The target was a pilus assembly protein from Planctomycetota, possibly a single domain of it. The site lay across several of its strands and took in adjoining loops and part of a helix. The binder was a nanobody. Every structure and binding outcome here was predicted from modeled complexes, not measured.

Target sequence: MAVVSPLLFAMLFGIIEYGWVFSVRQTLTTAAREGARLASLPGSSESQVQQRVNEVVGPLGLAGVVRTQLTRSTIDEPTENLRVWVHYGDVTLVGQFFGSTNFNLEAVCSMRKEGMD

Starting nanobody: QVQLQESGGGLEQAGDSLRLSCAASGLTSSNSDSGWFRQAPGKEREFVAYIDWRDGETYYTNSVKGRFTISRDNAKNTVYLQMNSLKPEDTAVYYCARFEGYGLITSEGNYDYWGQGTQVTVSS

The two are predicted to dock like this:
Amino acid sequence: MAVVSPLLFAMLFGIIEYGWVFSVRQTLTTAAREGARLASLPGSSESQVQQRVNEVVGPLGLAGVVRTQLTRSTIDEPTENLRVWVHYGDVTLVGQFFGSTNFNLEAVCSMRKEGMD
Amino acid sequence: QVQLQESGGGLEQAGDSLRLSCAASGLTSSNSDSGWFRQAPGKEREFVAYIDWRDGETYYTNSVKGRFTISRDNAKNTVYLQMNSLKPEDTAVYYCARFEGYGLITSEGNYDYWGQGTQVTVSS
């Protein structure tokens, strides 16, 4: 029974961490998609995009750790690109037990700028 | 308290290369992301480059992409900006900055610590 108990705890912590990381990744994906959609609208500002990202990530408590990079469209590249990421070490629950936390969780979304016609 | 010191600025000819360094001192370790900004005479300070301290991912403003490379040496707590194929348009005071906050990495208001700046002048 002693060998089984450590395995059960490792599986439990793994499931908890996986579920949490999945939720973070899904939230980042939604934030990138909704931020990029807002950025694609004429007259949108970077602060409006950041505000939308904060609204999406807020329910998981991520607003204070999320970084964003908005790459604005140009005449030659008429797409808006939004990257949203967090440092994994800032959001992990138990990941330090399974390895290094020195990497990022990210999502990227690109959308064509509206009103280019 | 964190102090940043830029070095490596100077007068160069168009097409030449120049390497800027930004050394940090104080209690802040390599646990902060870094950026370079520049301010041309009569213009607002603009974002140039960014490097994430954990995974080393980099981002550049479009006008320098392919020509400038940001890098870091965490052991020396120093960030570098390698500027190749210099153009007269690159003439500016270059500032390094540390990003310990959150939000847009291109917004200078989100950066917590700044250096004094180093002048880079590129003649044609």

Numbering ran sequentially along each chain, without an antibody scheme. Initially, the nanobody's CDR3 loop paired its backbone with target Val66 and Thr68, CDR2 lay over target Trp85, His87 and Asn104, and CDR1 reached target Arg67. Each round mutated the best nanobody so far, called the template.

Round 1 changed tyrosine 50 to aspartate in CDR2, and predicted binding was sharply reduced. The tyrosine had rested against target Trp85, whereas the mutant could not be placed reliably. A short, charged side chain was probably a poor substitute for that aromatic contact.

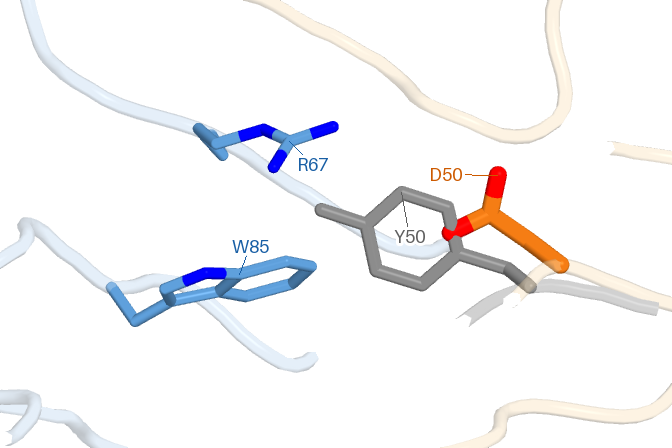
Tyrosine 50 to aspartate near target Arg67 and Trp85, with the old side chain gray, the new one orange and target residues blue. Here and below, any dashes link polar atoms that lie close in one sampled model; the text goes by what most predictions agree on, which may be fewer bonds.

Round 2 paired glycine 101 to serine with glycine 103 to lysine in CDR3, which the calculation strongly disfavored. Gly101 had only grazed target Arg67, but Gly103 had formed backbone hydrogen bonds with target Val66 and Thr68. No dependable binding geometry emerged. Lysine may have crowded that pairing, although it was not tested alone.

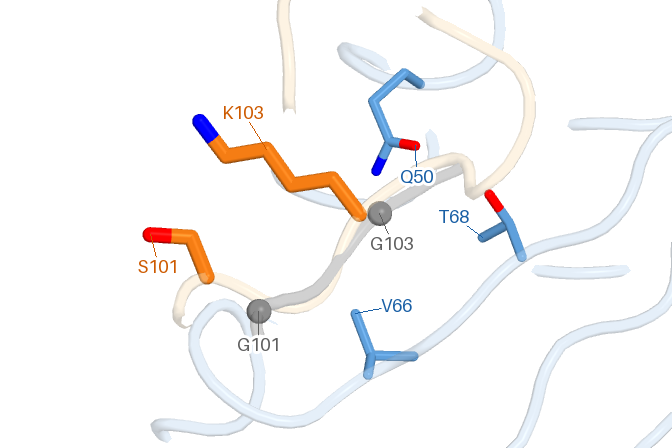
Glycine 103 to lysine and glycine 101 to serine, with target Gln50, Val66 and Thr68.

In round 3, tyrosine 59 to histidine in CDR2 and leucine 104 to histidine in CDR3 lowered predicted affinity. The tyrosine had covered target Gln69, Arg83 and Trp85, and the leucine had touched target Glu46 and Gln50. The mutant's placement was too uncertain to blame either histidine.

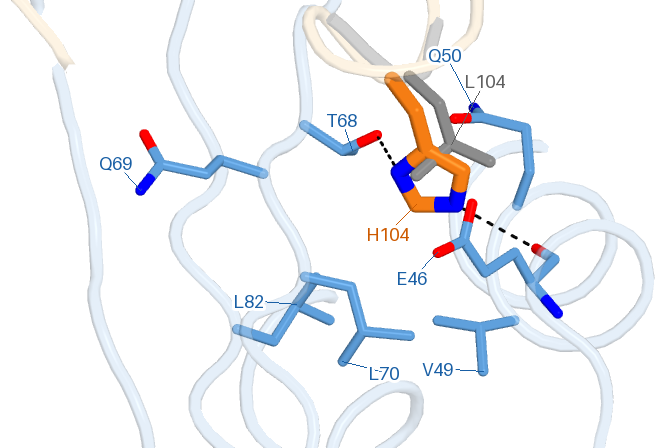
Leucine 104 to histidine among target Glu46, Gln50, Thr68 and Leu70.

Round 4 changed aspartate 55 to serine in CDR2, and predicted binding improved. Serine kept the hydrogen bond to target Asn104 and added contact with target Phe103, while binder Tyr59 gained a hydrogen bond to target Trp85. The smaller residue may have let this version of the loop settle better. This design became the template.

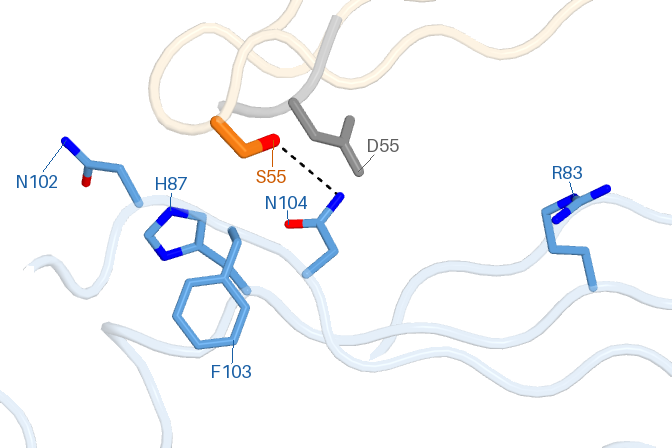
Aspartate 55 to serine beside target Phe103 and Asn104.

Round 5 combined glutamate 100 to arginine and threonine 106 to aspartate in CDR3, and the calculation favored the pair. Position 100 had no lasting target contact either way, and position 106 traded contact with target Gln69 for proximity to the like-charged Glu46. Neither explained the gain, although binder Asp52 and Trp53 picked up contacts with target His87. Both mutations were carried forward.

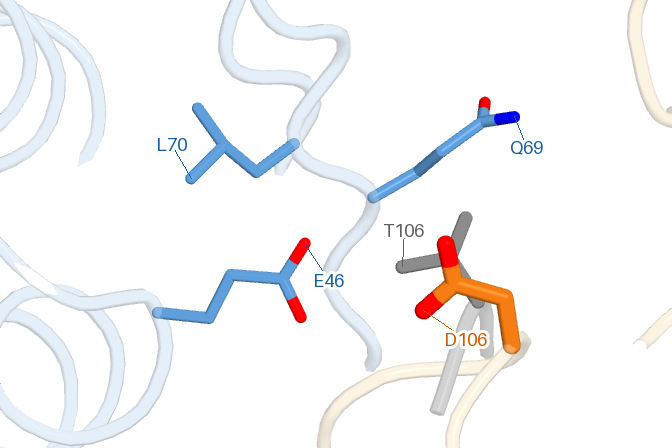
Threonine 106 to aspartate near target Glu46, Gln69 and Leu70.

In round 6, serine 55 to aspartate and glycine 101 to serine left predicted binding essentially unchanged. Position 55 still hydrogen-bonded to target Asn104, and the backbone at 101 to target Arg67. Serine thus appeared tolerable at 101, pointing toward the lysine as the problem in round 2. The template stayed.

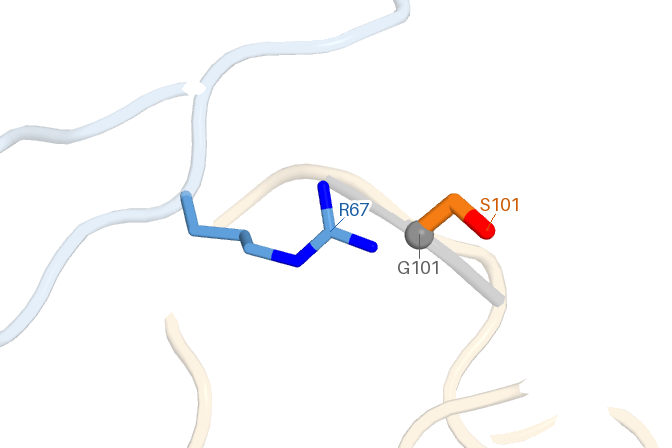
Glycine 101 to serine beside target Arg67.

Round 7 changed aspartate 33 to glycine in CDR1, which was predicted to be harmful. Its salt bridge to target Arg67 disappeared. Binder Asp52 paired with the arginine instead but lost its hydrogen bond to target His87, suggesting that a neighboring acid could not fully stand in.

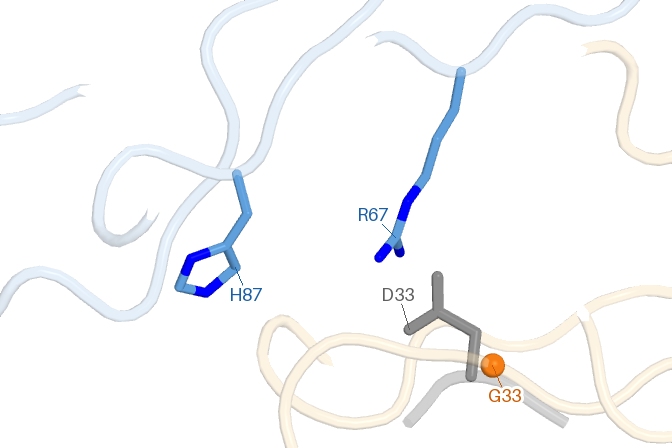
Aspartate 33 to glycine near target Arg67 and His87.

Round 8 tried leucine 104 to isoleucine, and predicted affinity was lower. Isoleucine still touched target Glu46, but backbone hydrogen bonds from binder residues 103 and 104 to target Thr68 were lost. Round 6 had shed those bonds without penalty, so they were an incomplete explanation. Branching next to the backbone may have fitted poorly here.

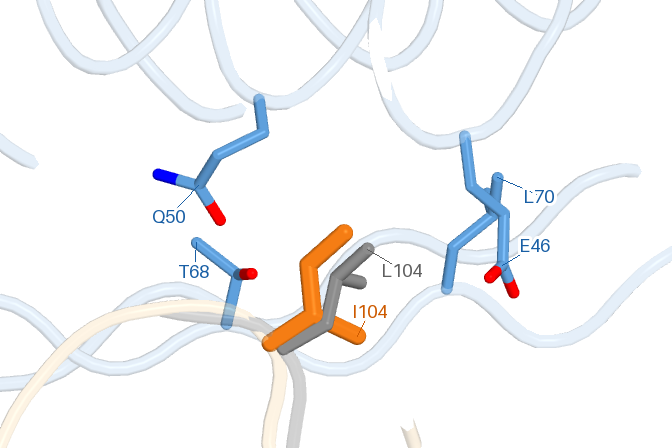
Leucine 104 to isoleucine among target Glu46, Gln50, Thr68 and Leu70.

Round 9 introduced aspartate 52 to histidine in CDR2 and glycine 101 to methionine, with a large drop in predicted binding. Asp52 had hydrogen-bonded to target Trp85, His87 and Asn104, and Gly101 to target Arg67. The mutant had no convincing placement. Either disrupting that polar network or adding bulk at 101 could have been responsible.

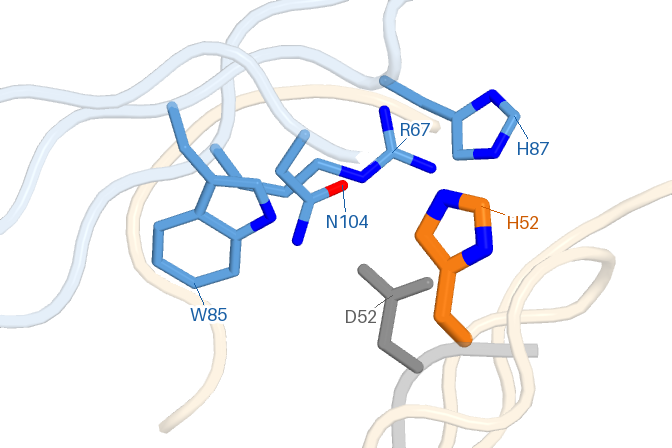
Aspartate 52 to histidine among target Arg67, Trp85, His87 and Asn104.

In round 10, arginine 54 to serine in CDR2 and isoleucine 105 to tyrosine in CDR3 were predicted to be harmless. Position 54 exchanged a salt bridge with target Asp90 for hydrogen bonds to target Phe103 and Asn104. Tyr105 kept the backbone pairing with target Thr68 and added a hydrogen bond to Gln69, but binder Tyr50 lost contact with target Trp85. Gains and losses may have canceled, and neither mutation was kept.

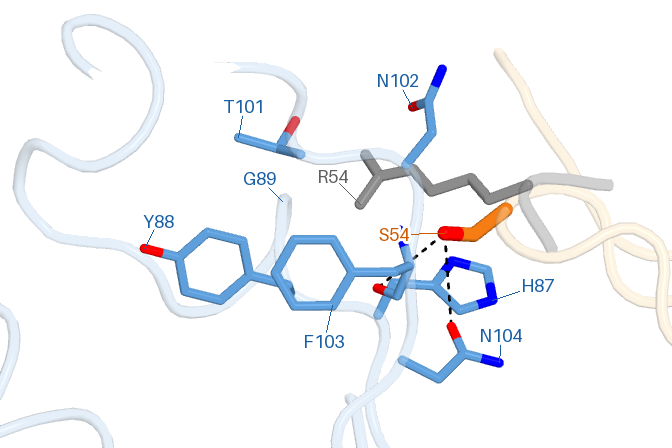
Arginine 54 to serine near target His87, Phe103 and Asn104.

Round 11 changed leucine 104 to glutamine, and predicted affinity held level. Glutamine lay against target Glu46 and Gln50 and hydrogen-bonded to the Glu46 backbone, suggesting that this spot did not require a hydrophobic residue. The template retained leucine.

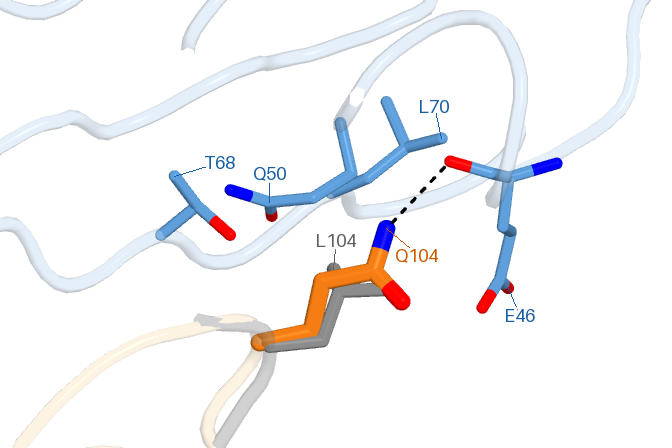
Leucine 104 to glutamine beside target Glu46, Gln50 and Thr68.

Round 12 tested tyrosine 59 to arginine, which the calculation neither favored nor disfavored. Arginine gained a salt bridge with target Glu106, but gave up contact with target Trp85 and sat near the positive Arg83. These effects plausibly offset each other, and tyrosine stayed.

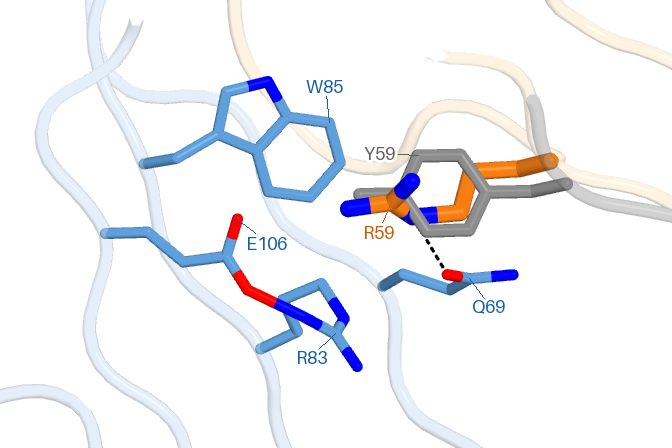
Tyrosine 59 to arginine among target Gln69, Arg83, Trp85 and Glu106.

Round 13 combined arginine 54 to glycine with serine 55 to aspartate, and predicted affinity was higher. Position 54 lost its salt bridge to target Asp90 but formed a backbone-to-backbone hydrogen bond with target Phe103. Asp55 both touched and hydrogen-bonded to target Asn104, and binder Asp52 gained a salt bridge to target Arg67. Glycine's flexibility may have let the loop approach more closely, which could explain why aspartate now suited 55 despite round 4. The pair entered the template together.

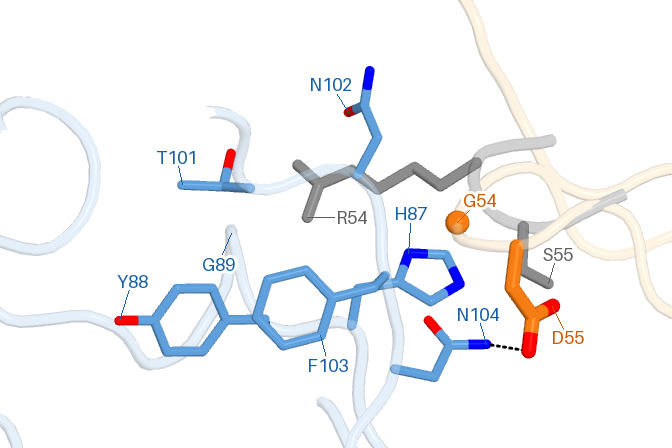
Arginine 54 to glycine and serine 55 to aspartate near target His87, Phe103 and Asn104.

In round 14, phenylalanine 99 to serine in CDR3 was predicted to be very harmful. The ring had lain against target Arg67, and serine made no lasting contact. The Asp52 salt bridge and Gly54 backbone bond also vanished, so the ring may have held the arginine in place for the rest of the interface.

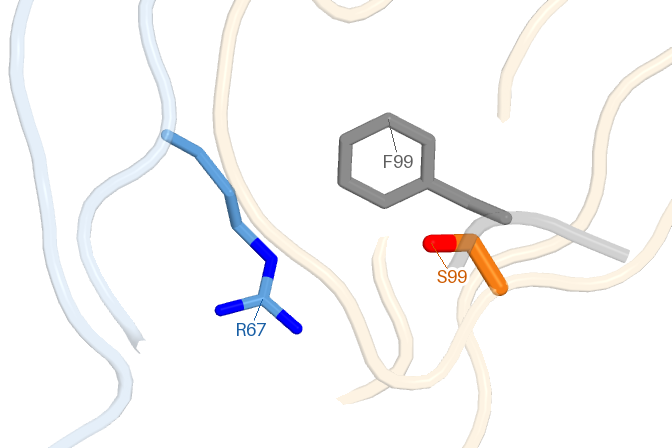
Phenylalanine 99 to serine beside target Arg67.

Round 15 changed leucine 104 to methionine, with no real change in predicted binding. Beyond leucine's contacts with target Glu46 and Thr68, the flexible chain reached target Val49 and Leu70. The extra contact apparently added little, and methionine was not adopted.

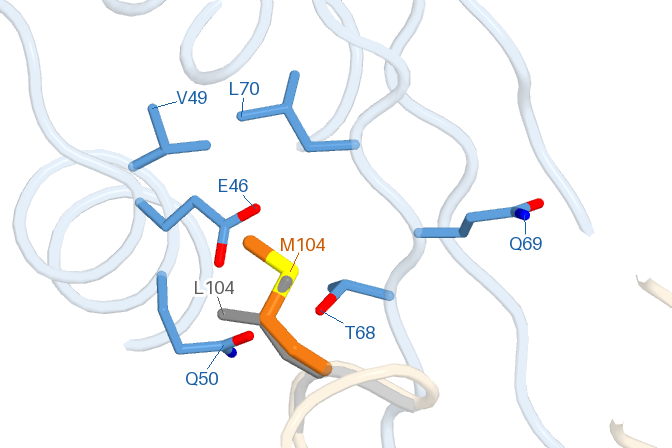
Leucine 104 to methionine among target Glu46, Val49, Thr68 and Leu70.

In round 16, aspartate 55 to asparagine and leucine 104 to tyrosine left predicted affinity about the same. Asparagine preserved the hydrogen bond to target Asn104 without a charge. Tyrosine extended to target Leu70 and hydrogen-bonded to the target Glu46 backbone, suggesting room for a ring. The template was unchanged.

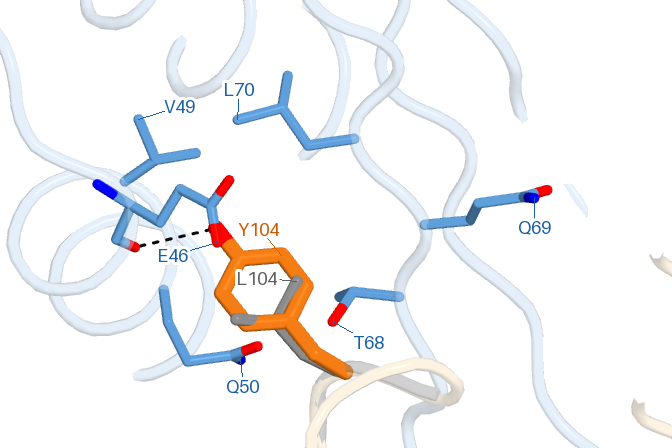
Leucine 104 to tyrosine among target Glu46, Gln50, Thr68 and Leu70.

Round 17 paired glycine 101 to aspartate with isoleucine 105 to threonine, and predicted binding was reduced. Asp101 added a salt bridge to target Arg67, and Thr105 added hydrogen bonds to target Thr68 and Gln69, but binder Gly54 lost its bond to target Phe103. The new polar contacts may not have repaid the cost of shedding water, though the two mutations were not separated.

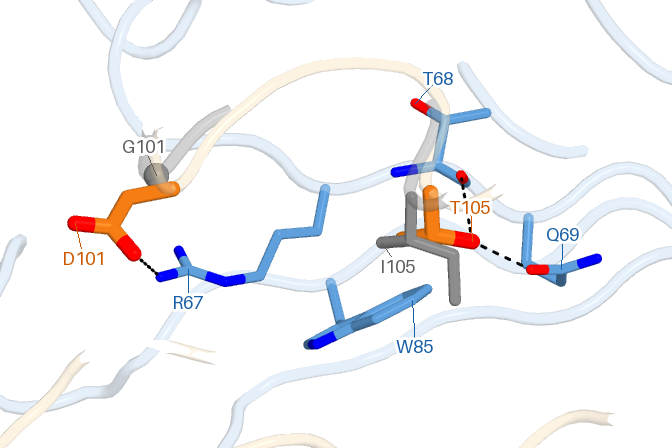
Isoleucine 105 to threonine and glycine 101 to aspartate, with target Arg67, Thr68, Gln69 and Trp85.

Round 18 combined aspartate 33 to asparagine with leucine 104 to tryptophan, and predicted affinity was far lower. Tryptophan spread as far as target Leu70 and Leu82. Asn33, however, lost the salt bridge to target Arg67 and the hydrogen bond to His87, and CDR2 lost contacts too. The missing charge was a likely cause given round 7, but tryptophan's bulk could have contributed.

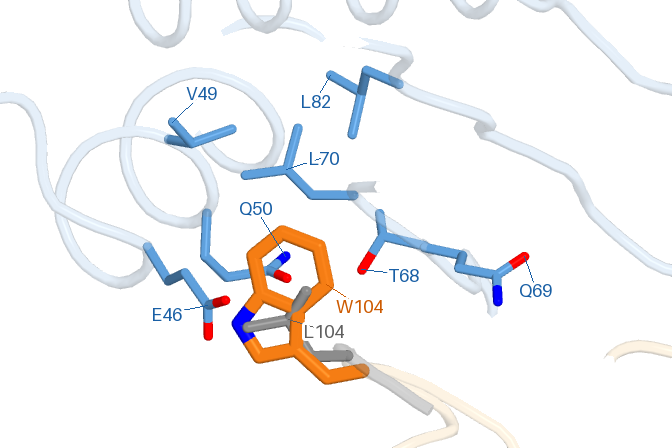
Leucine 104 to tryptophan among target Glu46, Gln50, Leu70 and Leu82.

The best design overall came from round 13, with a confidently modeled interface and predicted binding far above the start. It carried arginine 54 to glycine, glutamate 100 to arginine and threonine 106 to aspartate, while position 55 had returned to aspartate.

Final nanobody: QVQLQESGGGLEQAGDSLRLSCAASGLTSSNSDSGWFRQAPGKEREFVAYIDWGDGETYYTNSVKGRFTISRDNAKNTVYLQMNSLKPEDTAVYYCARFRGYGLIDSEGNYDYWGQGTQVTVSS

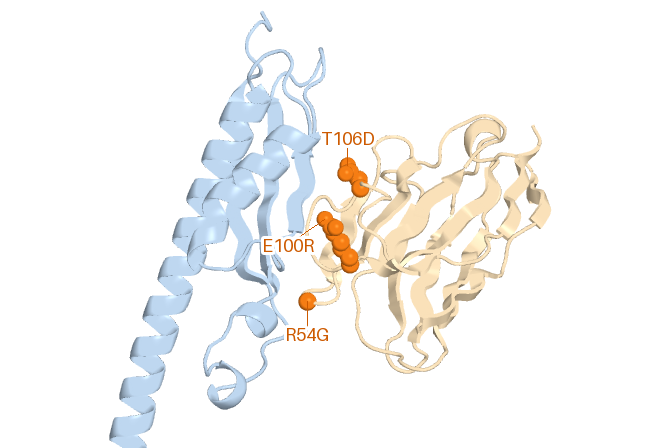
The whole final complex, with the target pale blue, the binder pale orange and side chains that differ from the start as orange spheres.

Overall, the predictions favored a binder that met target Arg67 with an acid at 33 and an aromatic ring at 99, and target Trp85 with a ring at 50. The best design also used Asp52 to link target Arg67, Trp85, His87 and Asn104, glycine at 54 followed by a small hydrogen-bonding residue, and the backbone of Gly103 and Ile105 to pair with target Val66 and Thr68. Binder position 104 accepted leucine, methionine, glutamine and apparently tyrosine, and 59 accepted tyrosine or arginine.

The predictions argued against removing the charge at 33, replacing the rings at 50 or 99 with small polar residues, and placing isoleucine at 104. Paired mutations also cast doubt on histidine at 52 and on bulky or charged residues at 101 and 103. Extra contacts alone did not reliably raise predicted affinity.